Interviewer: The target is a DUF937 domain-containing protein from Prolixibacteraceae, possibly a single domain of it: MIDEFLNTIKGELGEKLLSQLNVPSDKLEGLTSTAATTVKEGIAEKLQSGKINDILGLLGQGGASSAFAGSLTNNMIGNFVSKLGLSKEMSGSIATVAVPFIIGKLKDFADRKGKNNAEGLTDLLGDVVKGSLKDKLLGGLGKKLGF

The starting design is a 75-residue minibinder: DDLEIVFKILSSKSFKSRVKKALKLRKKQKSGTITKGEEKELKKTQQELKAILFIIYNFFIQSEDDFEKVIKFLQ

Modelled complex:
């Protein structure tokens, strides 16, 4: 699940920020936590607005070059400024390192699940009508609510 | 928290609209009145719903207990 993954990511991102940008070690938790939260919130917003293909583009070949990755960078800069009080210049330097790093780790995470592109992720859906996900997620809903 | 975000997604107009579309088209498929274009639309909508649920499970669910709460919400 992603929380264990996000905790691992934060440690590795912290090491990268320390080594590449000389970020003081006492600032790393705030920066890495804000960076991880920014990405989760971006994915959540895309799901709420129905833009699943933007997320699939992020996890597929588009990756860090996608428009969604660009919006994550801008949002992360804003969060560093507003939540941590960083300058725009410092926030930009950190976000430019952090966003590609986090996206790369998300793609690696999707690869470990055997699905590393948009088509691969949608292939899991080919089995939902036939498999346990439908029976657990959709089949029980009607019975619980008395449909 | 993450569960609150999940419930916002599942309650969103876009998610509900996809569920409604899938249910309507499944009814046509079962009754044999579905067109070729509608069957393509059903498959696309089902794939999108599965991707959404997969991302929710892997990116926002922290425990099996939280997953069971999501299943209850959808039931």
């Amino acid at each position: 699940m992603i929380d264990e993954f996000l905790n691992t990511i934060k440690g590795e991102l912290g090491e990268k920020l320390l080594s590449q940008l000389n970020v003081p070690s006492d600032k790393l938790e705030g920066l890495t936590s804000t960076a991880a939260t920014t990405v989760k919130e971006g994915i959540a917003e895309k799901l709420q607005s129905g833009k699943i293909n933007d997320i699939l583009g992020l996890l597929g070949q588009g990756g860090a070059s996608s428009a969604f990755a660009g919006s994550l960078t801008n949002n992360m800069i804003g969060n560093f400024v507003s939540k941590l009080g960083l300058s725009k210049e410092m926030s930009g330097s950190i976000a430019t390192v952090a966003v590609p790093f986090i996206i790369g780790k998300l793609k690696d995470f999707a690869d470990r699940k055997g699905k590393n592109n948009a088509e691969g992720l949608t292939d899991l859906l080919g089995d939902v009508v036939k498999g346990s996900l439908k029976d657990k997620l959709l089949g029980g809903l009607g019975k619980k609510l008395g449909f | 928290d993450d569960l609150e975000i999940v419930f916002k997604i599942l309650s969103s107009k876009s998610f509900k609209s996809r569920v409604k579309k899938a249910l309507k088209l499944r009814k046509k498929q079962k009754s044999g009145t579905i067109t070729k274009g509608e069957e393509k639309e059903l498959k696309k909508t089902q794939q999108e719903l599965k991707a959404i649920l997969f991302i929710i499970y892997n990116f926002f669910i922290q425990s099996e207990d939280d997953f069971e709460k999501v299943i209850k919400f959808l039931q």

How does it sit?

Designer: Every structure and binding effect here is computed, not measured in a laboratory. The binder's third helix supplies most of the contact, laying I52, F54, I55, F59 and F60 against a greasy target surface that includes I43, L47, I52, F109 and L121. At the edges, binder D2 forms a salt bridge with target K40, and binder S14 and R18 hydrogen-bond to the backbone around target G50. This design is our reference until a step beats it.

Interviewer: True or false: S to Y at position 63, with L to F at position 74, would favor binding.

Designer: False; predicted binding falls sharply. Binder S63 is a loop residue with no steady contact, while L74, in the fourth helix, rests on target L141. The variant has no reliable placement, so I can't say which ring is the trouble. We keep the reference.

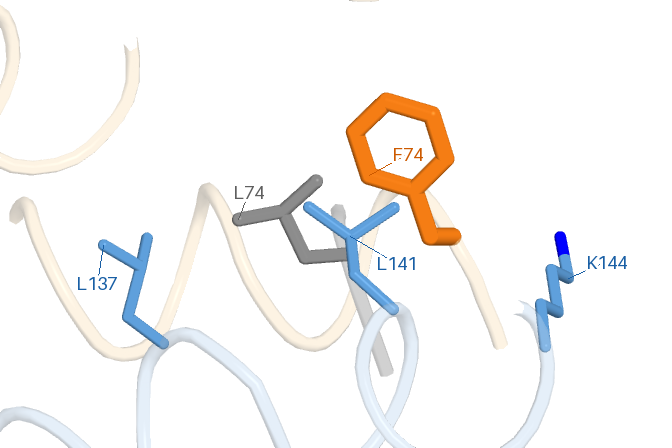
L to F at binder position 74 near target L137, L141 and K144, with the old side chain gray, the new one orange and target residues blue. The close-ups each come from a single predicted structure, whose polar contacts are dashed; some don't hold up in repeat predictions, and the text doesn't count them.

Interviewer: Do A to N at position 51 and E to D at position 64 cost us anything?

Designer: Yes, a great deal of predicted binding, so both go. Binder A51, in the third helix, lies against target I52, and E64, in the fourth, only grazes target M1. No dependable pose emerges. A polar amide may suit that greasy spot poorly, though neither swap is isolated.

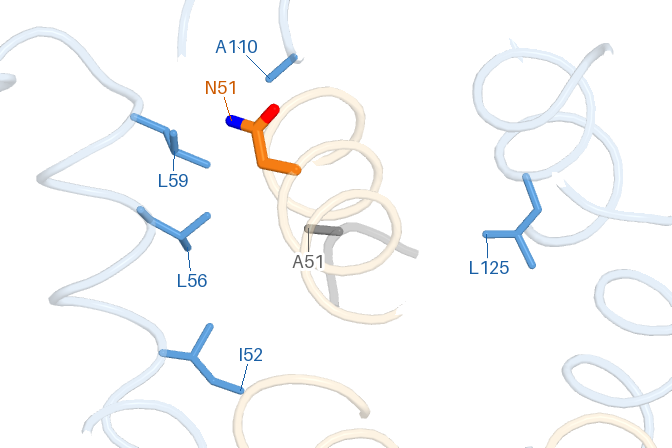
A to N at binder position 51, with target I52, L56 and L59.

Interviewer: Give me a call on S to D at position 14 plus I to R at position 61: keep, cut or indifferent?

Designer: Cut; modelled binding is far worse, and the pose becomes uncertain. Binder S14, in the second helix, hydrogen-bonds to the backbone of target Q48 and G50, and I61, in a loop, brushes target M1 and I2. Either new charge could be hard to accommodate.

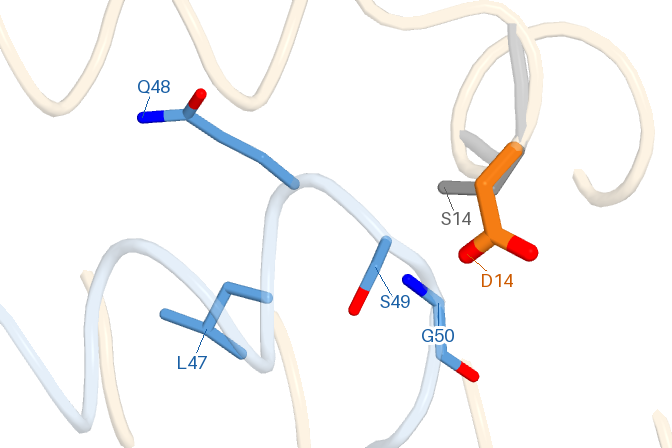
S to D at binder position 14, laid onto the earlier pose beside target Q48, S49 and G50.

Interviewer: Real talk, are D to W at position 2 and F to Y at position 67 bad news?

Designer: Yes, predicted binding suffers badly, and we drop them. In the binder's first helix, W2 leans on target K40 and E41 but cannot form the salt bridge. In the fourth, F67 hardly reached target L137, whereas Y67 touches both it and K136 and hydrogen-bonds to their backbone. Binder I71 loses target K136. The gains apparently don't repay the losses.

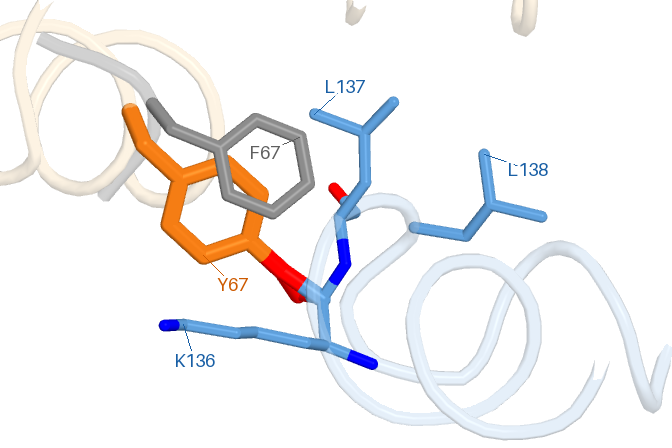
F to Y at binder position 67 near target K136 and L137, with the old binder laid onto the new pose.

Interviewer: True or false: Q to I at position 46 and Q to W at position 47 would help.

Designer: False; they are expected to hurt greatly and aren't kept. Both sit in the binder's third helix, where Q46 has no steady partner and Q47 skims target T122. The variant can't be placed with confidence, and those sparse contacts don't explain why.

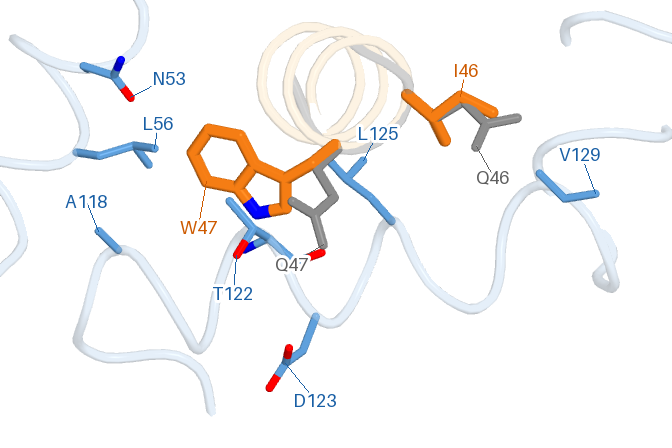
Q to I at binder position 46 and Q to W at position 47, laid onto the earlier pose near target L56, A118 and T122.

Interviewer: Is there a cost to S to A at position 14, E to D at position 48 and F to I at position 59?

Designer: No cost; predicted binding roughly holds, and the reference stays. Binder A14 gives up the serine's hydrogen bonds, and D48, in the third helix, no longer reaches target I52. Binder I59 retains target I43 and trades I2 and F109 for K40. So neither the hydroxyl at 14 nor the ring at 59 seems essential.

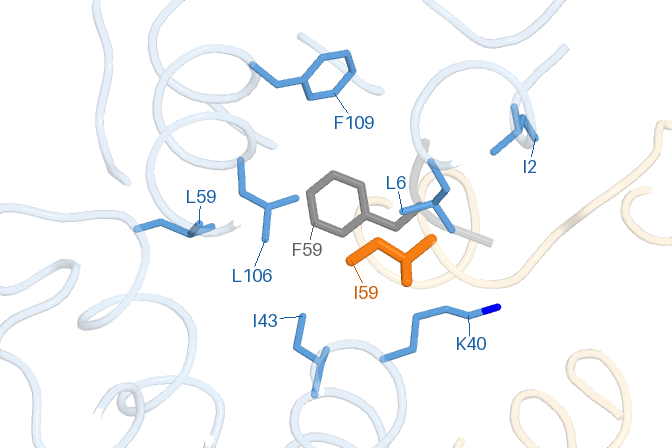
F to I at binder position 59, among target I2, K40, I43 and F109.

Interviewer: Your call on S to P at position 14 with F to V at position 59?

Designer: Keep; computed binding improves, making this the reference. Binder P14 nestles against target S49 and G50 in place of hydrogen bonding. The smaller V59 touches target K40 instead of I2, I43 and F109, and binder I55 loses target L47. Proline's rigid ring may fit that turn in the target, but the swaps share the credit.

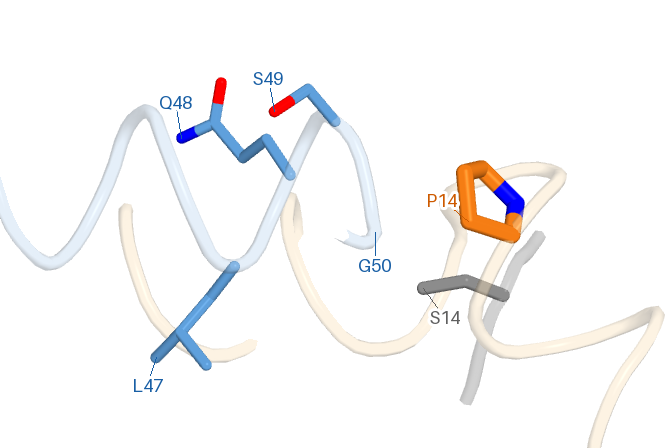
S to P at binder position 14, beside target S49 and G50.

Interviewer: Are I to A at position 56, E to K at position 64 and L to I at position 74 bad news?

Designer: Yes, modelled binding drops steeply, so they're discarded. In the reference, binder I56, in the third helix, grazes target L47, E64 lies on target L133, and L74 on target L141. With no trustworthy new pose, I can't separate the trimmed side chain, the reversed charge and the shifted branch.

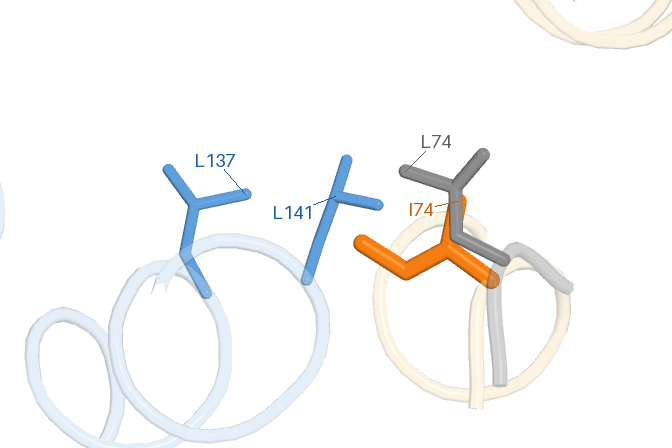
L to I at binder position 74, near target L137 and L141.

Interviewer: True or false: D to R at position 2 and L to A at position 74 would favor binding.

Designer: False; the prediction is much worse, without a settled pose, and we move on without them. Binder R2 would offer target K40 a like charge in place of its salt-bridge partner, and alanine at 74 is probably too short to cover target L141. Either could matter.

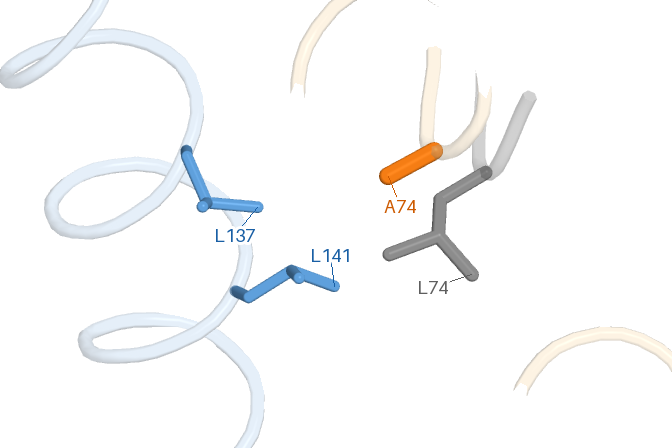
L to A at binder position 74, near target L137 and L141.

Interviewer: Do we lose anything with R to S at position 18, I to V at position 52 and F to L at position 60?

Designer: Yes, predicted binding falls a long way, so none stays. Binder S18 loses the hydrogen bond to target G50. Binder V52 lets go of target I52 and only skims L47, while L60 holds target K40 and A44 but not I43. Binder I55 regains target L47, and F67 loses target V129. The shorter side chains probably leave the interface underfilled.

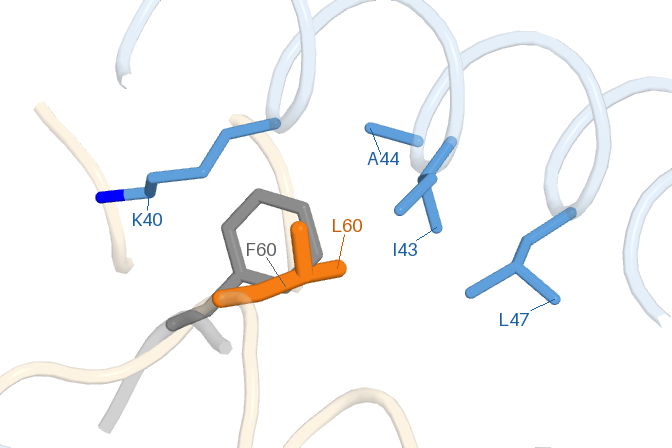
F to L at binder position 60, facing target K40, I43 and A44.

Interviewer: Keep, cut or indifferent: L to Q at position 23, E to H at position 48 and V to L at position 59?

Designer: Keep; expected binding improves, and this becomes the reference. In the binder's second helix, Q23 trades nonpolar contact with target K144 and L145 for a hydrogen bond to the K144 backbone. Binder H48 stays on target I52 and adds a hydrogen bond to target N53. Binder L59 moves from target K40 to I2 and I43, natural partners for leucine. Contacts around the target's tail also rearrange, so no single swap earns the credit.

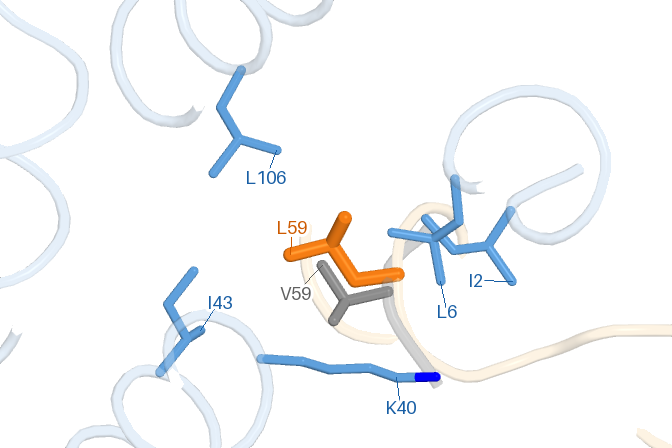
V to L at binder position 59, among target I2, K40 and I43.

Interviewer: Real talk, are L to I at position 53 and L to E at position 59 bad news?

Designer: Yes, predicted binding suffers, and both are dropped. In the binder's third helix, I53 settles on target L125 and L137, where leucine made only glancing contacts. But E59 abandons target I2 and I43, making a backbone hydrogen bond with K40, and binder N58 loses target F109. I suspect the charge in a hydrophobic pocket.

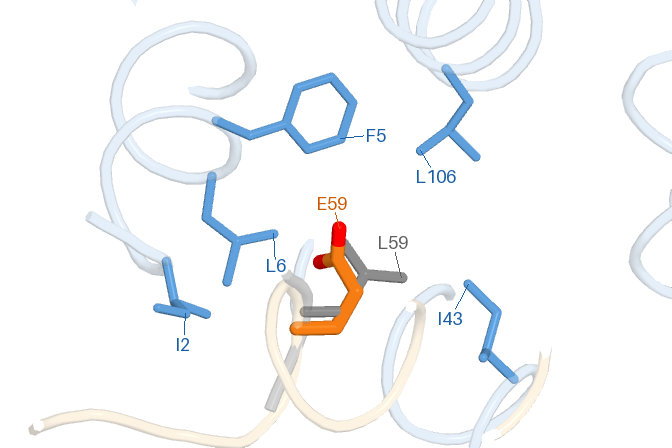
L to E at binder position 59, among target I2, L6 and I43.

Interviewer: True or false: Q to E at position 47 with I to N at position 56 would favor binding.

Designer: False; modelled binding weakens, and the reference stands. Binder E47 loses target T122, perhaps repelled by the target's nearby E119 and D123. Binder N56 grazes target L47 much as isoleucine did. Binder H48 also loses its bond to target N53, and binder L59 slips off target I2.

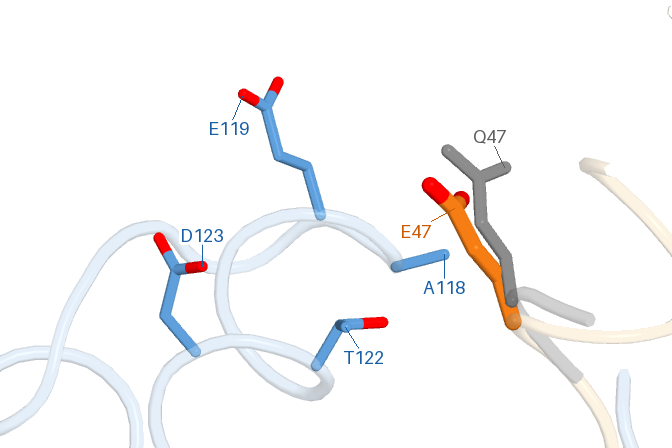
Q to E at binder position 47, near target E119, T122 and D123.

Interviewer: Do K to M at position 50 and F to M at position 60 cost us?

Designer: Yes, predicted binding is lower, so we leave them out. Binder M50, in the third helix, touches target T122, L125 and F147 just as lysine did. Binder M60 keeps target A44 but loses K40, and binder L59 shifts from target I43 to L106. The missing ring at 60 is the likelier cause.

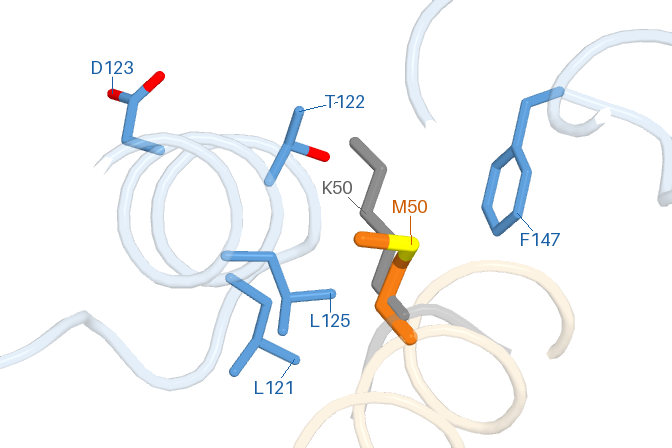
K to M at binder position 50, near target T122, L125 and F147.

Interviewer: What's the call on Y to M at position 57 and N to L at position 58?

Designer: Keep; computed binding improves, giving a new reference. Both lie late in the binder's third helix. M57 exchanges target V129 for V128 and makes a backbone-to-backbone hydrogen bond with target M1. Binder L58 keeps target F109 and adds F5, and leucine plausibly suits those rings better than a polar amide. The gain belongs to the pair, and comes despite lost contacts with target L47, Q48 and T122.

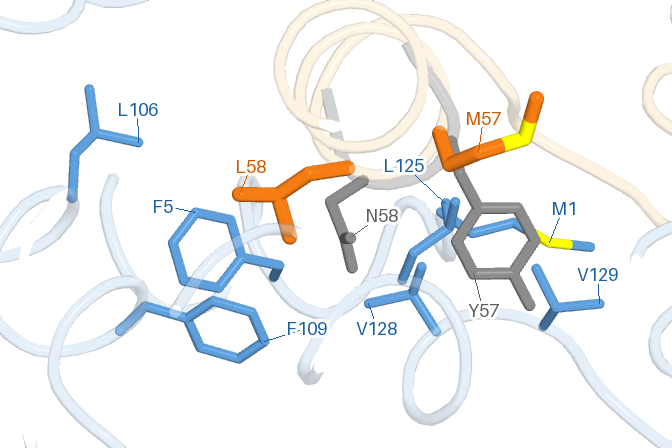
Y to M at binder position 57 and N to L at position 58, near target M1, F5, F109 and V128.

Interviewer: Are K to A at position 50 and A to V at position 51 bad news?

Designer: No, neutral news in the prediction, so the reference is unchanged. Binder A50 keeps target F147 and adds A118 and L121. Binder V51 extends from target I52 to I55, L56 and L121. Meanwhile binder F54 and M57 lose target V128, and binder L59 loses target I43, so gains and losses may cancel.

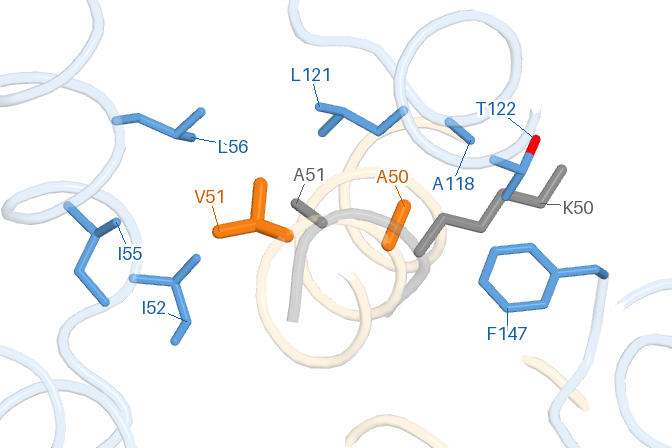
K to A at binder position 50 and A to V at position 51, near target I52, L56, L121 and F147.

Interviewer: Which design comes out best?

Designer: The one carrying P14, Q23, H48, M57, L58 and L59. It is predicted to bind far better than the start, with a confidently modelled interface. Its sequence is: DDLEIVFKILSSKPFKSRVKKAQKLRKKQKSGTITKGEEKELKKTQQHLKAILFIIMLLFIQSEDDFEKVIKFLQ

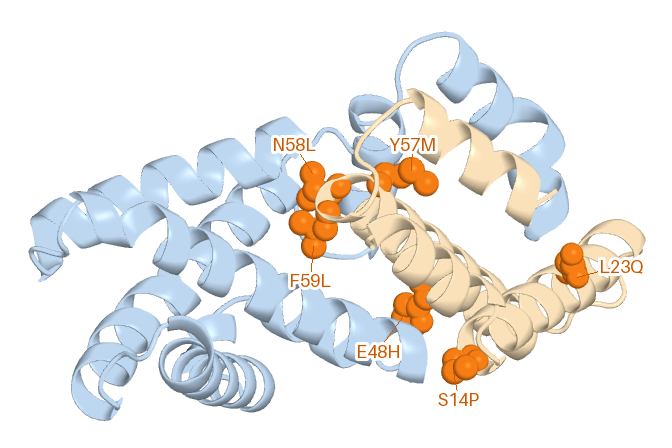
The final complex, with the target pale blue, the binder pale orange and side chains that differ from the start as orange spheres.

Interviewer: So what does this target want from a binder?

Designer: The predictions favor a hydrophobic third helix. Binder I52 covers target L47 and I52, while F54 meets target F109, L124, L125 and V128. Methionine suits 57, beside target V128. Leucines suit 58, against target F5 and F109, and 59, against target L6 and I43. Position 60 appears to want phenylalanine, over target K40 and A44. In the fourth helix, binder F67, I71 and L74 cover the target's leucine-rich stretch from L133 to L145.

Around that core, they favor binder D2 paired with target K40, P14 against target S49 and G50, and hydrogen bonds from binder R18, Q23 and H48 to target G50, K144 and N53, respectively.

They lean against new charges at binder positions 14, 47 and 59, polar residues at 51 and 56, shrinking 52 or 60, and replacing D2 or L74. Since the swaps always come in groups, each of those warnings is an inference.